# Minibinder interface with a lipoyl-binding domain

## Starting design

The starting design is an 86-residue minibinder that meets its target, a lipoyl-binding domain-containing protein from Anaerolineales, mainly through helices 2, 3 and 4. All structures and binding outcomes here are in silico predictions, not measurements.

Target sequence: MIWLNGRTHQYERVLPRGGGAASLDVSLSATIPAVVADILVNVGDQVQDGDKLILLESMKMVIPIQAPYSGTVSAINCQKGESVQAGTPLIELDET

Starting binder: SEAEQERVMREMPEEAMRHLLYRPFGSPENADMALRRVRTDPEARREFYEYLLFIARNGGRVRLPSGLIMDFRAVGDSLEFEVRRQ

The binder's Leu21, Phe25, Val38, Ala44, Glu47 and Phe48 surround target Met59, with Glu47 also hydrogen bonding to its backbone. Binder Asp41 forms a salt bridge with target Lys60, while Phe25, Asn30 and Met33 lie against target Met61. Nearby, binder Pro24, Tyr51 and Phe54 cover a patch formed by target Ile32, Pro33 and Ala86.

Each mutant is built from and compared with the current lead, initially this design. All substitutions are in the binder.

## The periphery and helix 4

The first mutant combines proline 24 to aspartate, arginine 61 to asparagine, aspartate 71 to methionine and glutamate 82 to methionine. Pro24 touches target Ile32 and Arg61 touches target Thr8, while the other two have no consistent contact. The set is computed to be unfavorable, and no reliable bound arrangement emerges. A charge beside Ile32 could be costly, but no single substitution can be blamed.

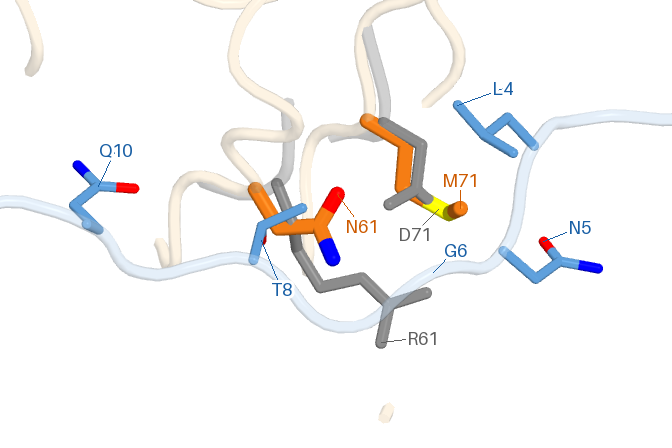
Arginine 61 to asparagine and aspartate 71 to methionine, overlaid on the earlier pose near target Leu4, Asn5 and Thr8, with old side chains gray, new ones orange and target residues blue. Here and below, any dashes link polar atoms that lie close in one sampled model; the text follows the consensus of the predictions, so the two can differ.

Alanine 44 to serine alters a helix 4 residue that rests against target Met59. It is a predicted gain and becomes the current lead. Serine keeps the contact as the binder settles a little differently. No new hydrogen bond appears, so the contacts leave the gain unexplained.

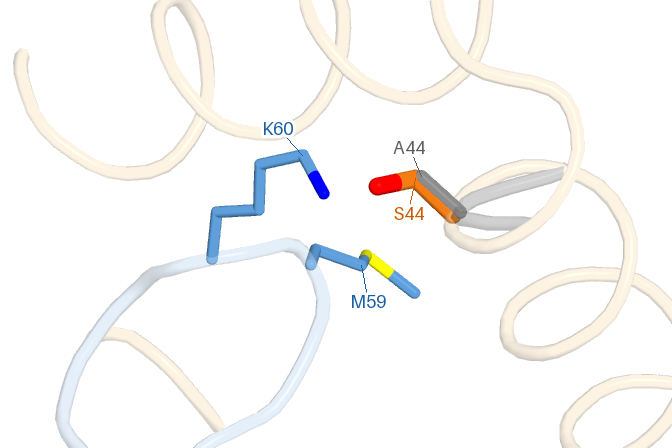
Alanine 44 to serine beside target Met59 and Lys60, with the old binder overlaid on the new pose.

Further along helix 4, phenylalanine 54 to leucine replaces a ring lying over target Ala86 and Gly87. This mutant underperforms in silico. Leucine reaches Ala86 but not Gly87, and binder Tyr51 loses target Thr31, although Arg37 gains target Lys60. A flat ring probably covers this small-residue loop better than a branched chain does.

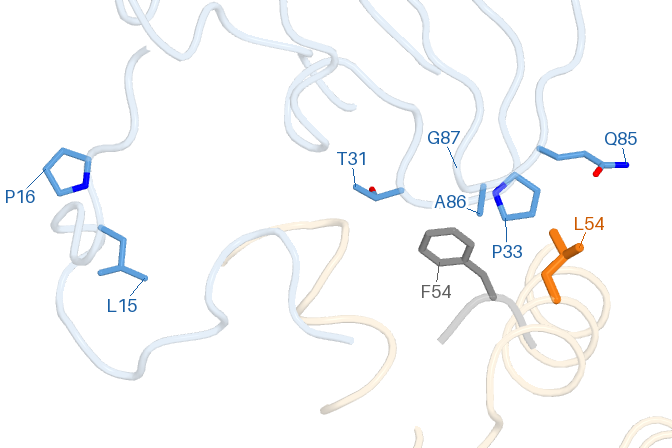
Phenylalanine 54 to leucine near target Thr31, Ala86 and Gly87.

## Helix 3 and the aromatic contacts

Arginine 37 to lysine changes a helix 3 residue that only grazes target Met59 and Lys60. Predicted binding is essentially unchanged, so the lead stays. Lysine sits more fully against both residues, while binder Tyr51 trades target Thr31 for Pro33. The two long, positive side chains seem interchangeable here.

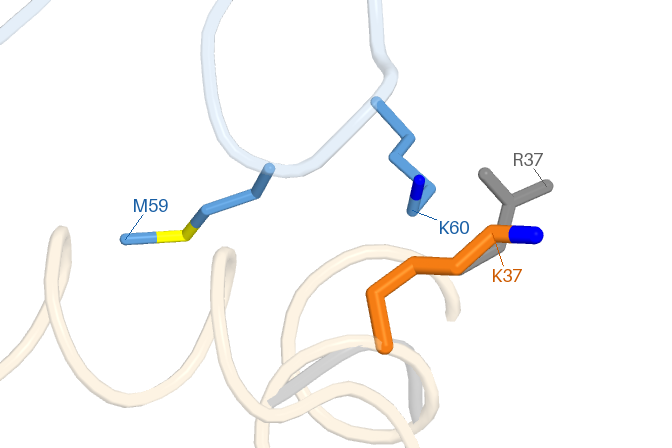
Arginine 37 to lysine by target Met59 and Lys60, with the old binder overlaid on the new pose.

The next mutant pairs valine 38 to alanine with phenylalanine 54 to tyrosine. Val38 contacts target Met59, and Phe54 covers target Ala86 and Gly87. The pair is computed to be neutral and is not kept. Ala38 only brushes Met59, but binder Ala34 moves against it, perhaps compensating. Tyrosine preserves both of the ring's contacts.

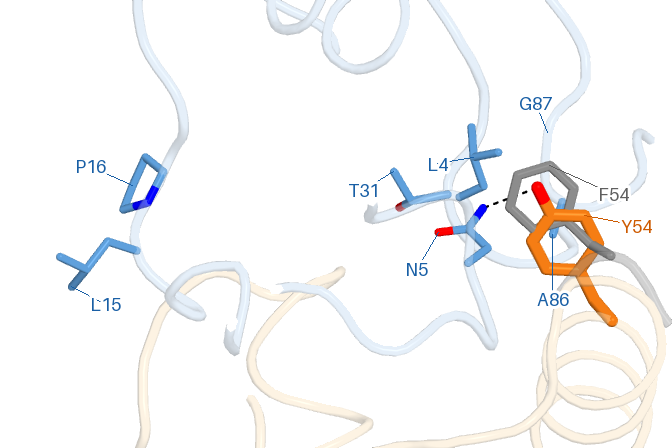
Phenylalanine 54 to tyrosine near target Thr31, Ala86 and Gly87.

Histidine 19 to glycine comes with asparagine 30 to tryptophan, at residues touching target Trp3 and Met61, respectively. The result is a predicted loss. Gly19 gives up Trp3, and the bulky Trp30 finds no partner beyond Met61. The missing contact, glycine's tendency to loosen a helix, or the large ring could each be responsible.

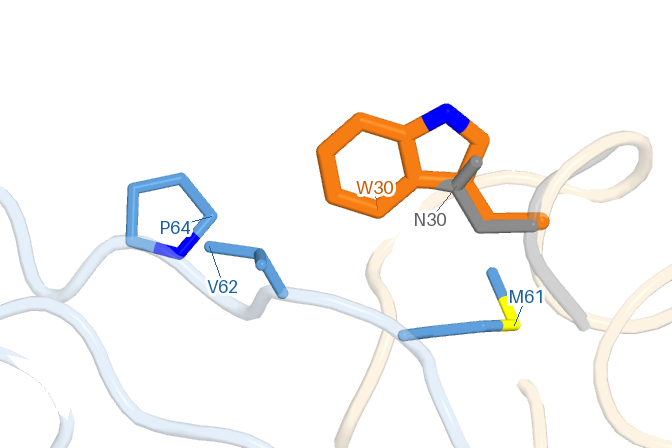
Asparagine 30 to tryptophan near target Met61, Val62 and Pro64, with the old binder overlaid on the new pose.

Tyrosine 22 to leucine and tyrosine 51 to phenylalanine are tested together. Tyr22 leans on target Trp3, and Tyr51 on target Thr31 and Ile32. In silico the mutant ties with the lead, which is retained. Leu22 lets go of Trp3, while Phe51 lies over target Ile32 and Pro33. This suggests that the hydroxyl at 51 is dispensable, though new contacts from binder Phe25, Ala34 and Arg37 could mask a cost.

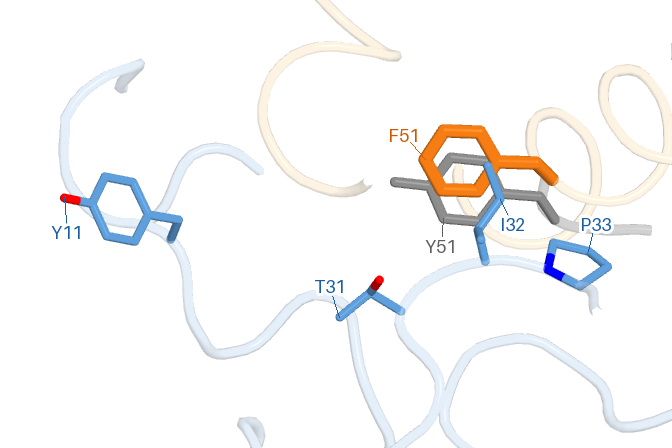
Tyrosine 51 to phenylalanine beside target Thr31, Ile32 and Pro33.

## Around the target's Met59 loop and adjoining strand

Asparagine 30 to arginine, on its own, lengthens a side chain that meets target Met61. It outperforms the lead in silico and is carried forward. Arginine stays against Met61 and adds a hydrogen bond to the backbone of target Val62, while binder Arg37 closes on target Met59. The likely advantage is a chain long enough to run along the methionine and still deliver a hydrogen bond donor to the strand.

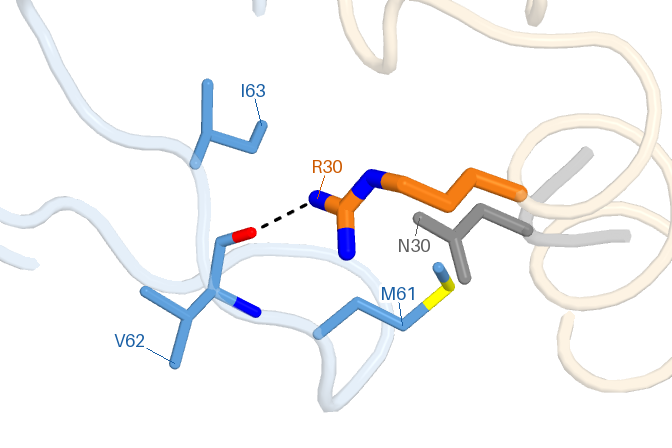
Asparagine 30 to arginine along target Met61, Val62 and Ile63.

Arginine 37 to phenylalanine removes a side chain that now touches target Met59 and hydrogen bonds to the backbone of target Lys60. The prediction shows no real change, and the lead stands. The ring spans target Met59, Lys60 and Met61, and binder Glu43 gains a salt bridge to Lys60. These additions may simply offset the lost hydrogen bond.

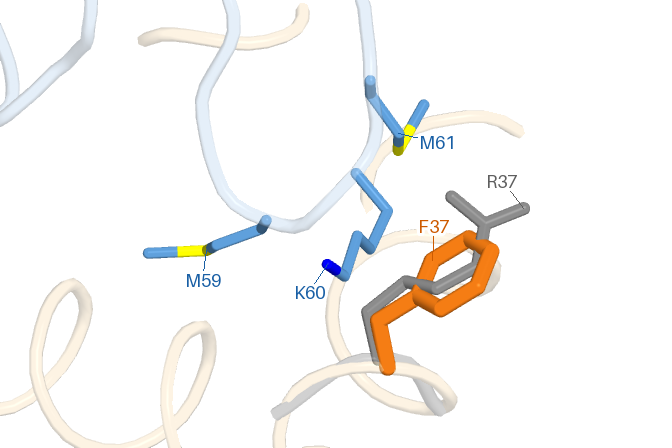
Arginine 37 to phenylalanine against target Met59, Lys60 and Met61, with the old binder overlaid on the new pose.

Arginine 37 to phenylalanine is then combined with phenylalanine 54 to tyrosine, changing contacts with target Met59 and Lys60 on one side and Ala86 and Gly87 on the other. This too is computed to be neutral and is set aside. Phe37 makes the same contacts as when tested alone, and Tyr54 holds only Ala86. The added hydroxyl brings no evident benefit.

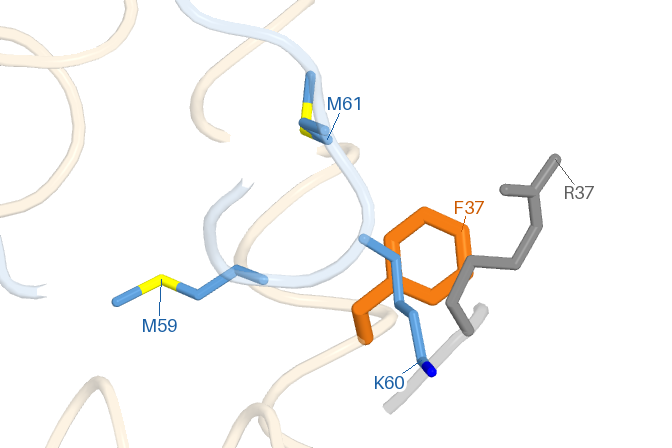
Arginine 37 to phenylalanine in the double mutant, beside target Met59, Lys60 and Met61.

Isoleucine 55 to valine trims a helix 4 residue with no lasting target contact. Predicted binding holds level, leaving the lead in place. Valine also stays clear of the target, which plausibly explains why the missing methylene goes unnoticed.

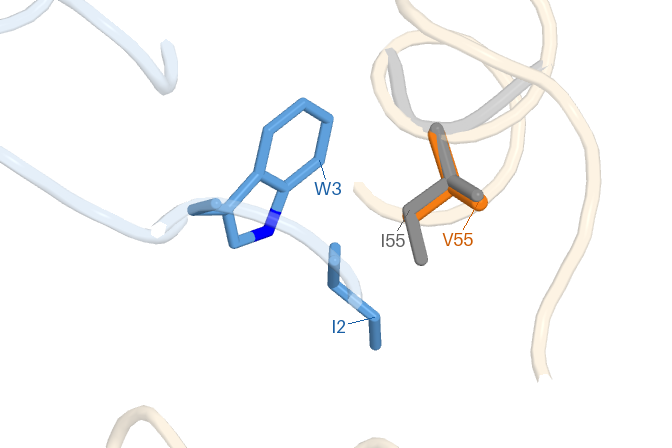
Isoleucine 55 to valine with target Ile2 and Trp3, the old binder overlaid on the new pose.

Serine 44 to leucine enlarges a side chain lying against target Met59. The predicted loss is large. Leucine touches target Met59 and Lys60, but the binder repositions: its Leu21 and Arg37 leave Met59, and Asp41 loses its close contact with Lys60. Since alanine and serine both fit, leucine probably acts as a wedge in a tight space.

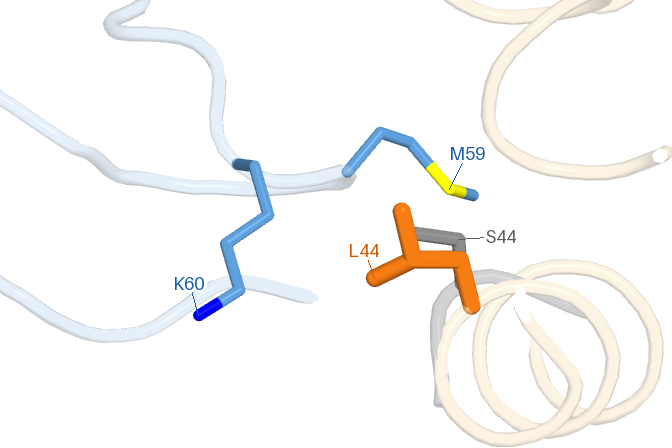
Serine 44 to leucine beside target Met59 and Lys60, with the old binder overlaid on the new pose.

Alanine 34 to threonine is paired with glutamate 47 to valine. Ala34 lies at the fringe of target Met59 and Met61, and Glu47 hydrogen bonds to the Met59 backbone. The pair is computed to be strongly unfavorable, with no dependable placement on the target. Valine cannot make that side-chain bond, threonine may crowd the methionines, and both are beta-branched residues that suit helices poorly. Their effects cannot be separated.

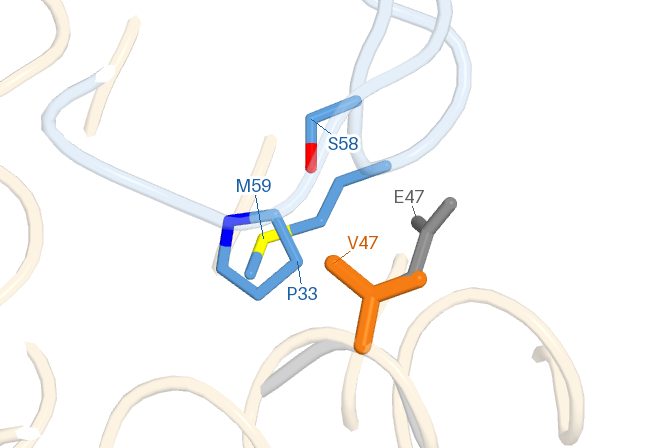
Glutamate 47 to valine, overlaid on the earlier pose near target Pro33, Ser58 and Met59.

## Across the helical face

One mutant carries leucine 21 to glycine, proline 24 to leucine, glutamate 50 to lysine and phenylalanine 54 to proline. On the target, Leu21 contacts Met59, Pro24 contacts Ile32, Glu50 skims Pro33, and Phe54 covers Ala86 and Gly87. It underperforms by a wide margin in silico, and its binding mode is unresolved. Glycine and proline may destabilize helices 2 and 4, though any of the four could contribute.

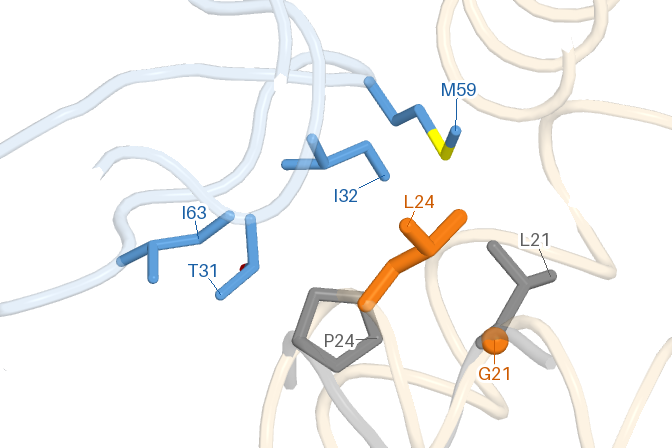
Proline 24 to leucine and leucine 21 to glycine, overlaid on the earlier pose near target Ile32, Met59 and Ile63.

Another combines arginine 37 to phenylalanine, valine 38 to alanine, phenylalanine 54 to tyrosine and isoleucine 55 to valine. Arg37 engages target Met59 and the Lys60 backbone, Val38 touches Met59, Phe54 covers target Ala86 and Gly87, and Ile55 has no regular partner. Together they give a predicted gain, and all four enter the lead.

Phe37 spreads across target Met59, Lys60 and Met61, Ala38 recedes from Met59, Tyr54 keeps the old ring's contacts, and Val55 remains apart. Binder Ala34 gains Met59 and Tyr51 regains target Thr31, while Asp41 slips from Lys60. Each substitution has appeared in a neutral mutant, so the benefit seems to lie in the combination, perhaps because a smaller residue 38 lets helix 3 seat differently.

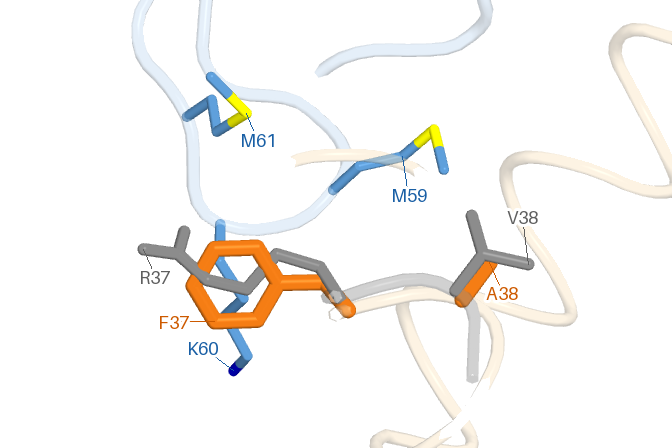
Arginine 37 to phenylalanine and valine 38 to alanine by target Met59, Lys60 and Met61, with the old binder overlaid on the new pose.

Leucine 21 to alanine is made alongside phenylalanine 72 to leucine. Leu21 touches target Met59, whereas Phe72, in strand 2, has no stable target contact. The pair is computed to be favorable and becomes the current lead. Neither new side chain engages the target. Binder Asp41 returns to target Lys60 and Tyr54 reaches target Thr31, while Pro24 leaves target Ile32 and Phe37 leaves Met59. The gain is presumably indirect and cannot be assigned to either substitution.

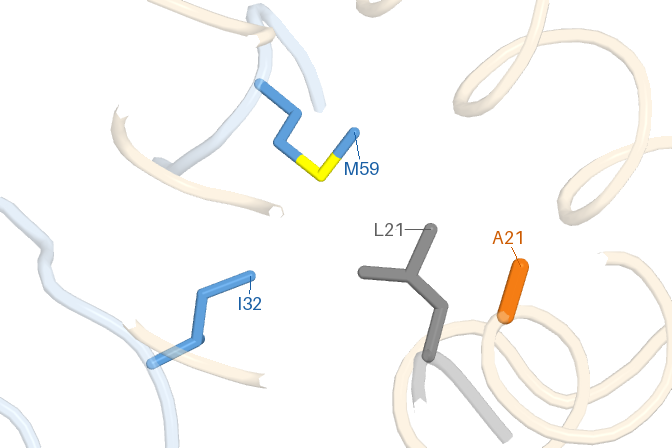
Leucine 21 to alanine near target Ile32 and Met59.

Tyrosine 51 to asparagine replaces the ring resting on target Thr31 and Ile32. A large loss is predicted, and the lead is unchanged. Asparagine retains only Ile32, and binder Tyr54 also loses Thr31. Given that phenylalanine is tolerated at 51 in an earlier double mutant, this patch likely needs a broad nonpolar surface that a short amide cannot supply.

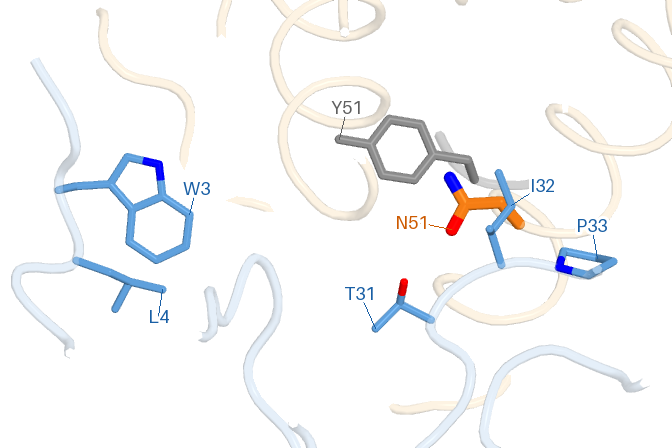
Tyrosine 51 to asparagine beside target Thr31, Ile32 and Pro33.

## The resulting design

The best design overall carries Ala21, Arg30, Phe37, Ala38, Ser44, Tyr54, Val55 and Leu72. It far outperforms the starting design in silico, and its interface is predicted with confidence.

Final binder: SEAEQERVMREMPEEAMRHLAYRPFGSPERADMALRFARTDPESRREFYEYLLYVARNGGRVRLPSGLIMDLRAVGDSLEFEVRRQ

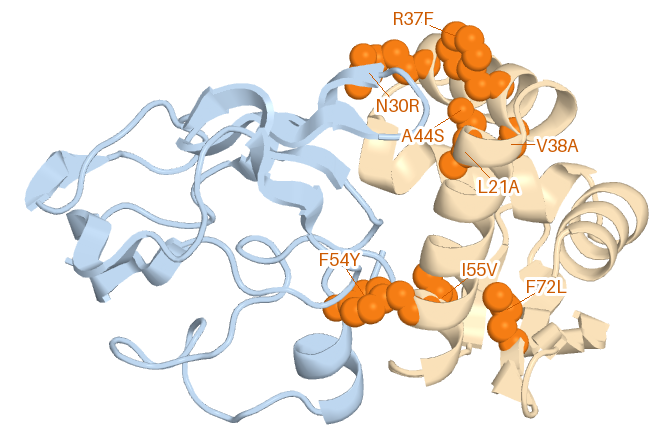
The whole final complex, with the target pale blue, the binder pale orange and side chains that differ from the start as orange spheres.

## What the target wants

The predictions favor a close fit around target Met59, supplied by binder Phe25, Ala34, Ser44, Glu47 and Phe48. Position 44 does best small, with serine preferred to alanine. Glu47 is worth keeping for its backbone hydrogen bond, although it is never changed alone. Smaller side chains at 21 and 38 are favored in combination with other substitutions.

Beside this pocket, binder Asp41 offers a negative charge to target Lys60, and Phe25, Met33 and Phe37 cover target Met61. Position 37 also accepts arginine or lysine. Position 30 favors arginine, whose long donor side chain reaches the target's Val62 backbone.

The patch formed by target Thr31, Ile32, Ala86 and Gly87 favors aromatic rings at binder positions 51 and 54. At the edge, binder His19 hydrogen bonds to target Trp3 and Arg23 lies against target Met1 and Leu4, though neither is tested alone.

The clearest things to avoid are bulk at 44, a short polar residue at 51 and loss of the ring at 54. Mutants that put glycine or proline into the contacting helices also fare poorly in the predictions, though always alongside other substitutions.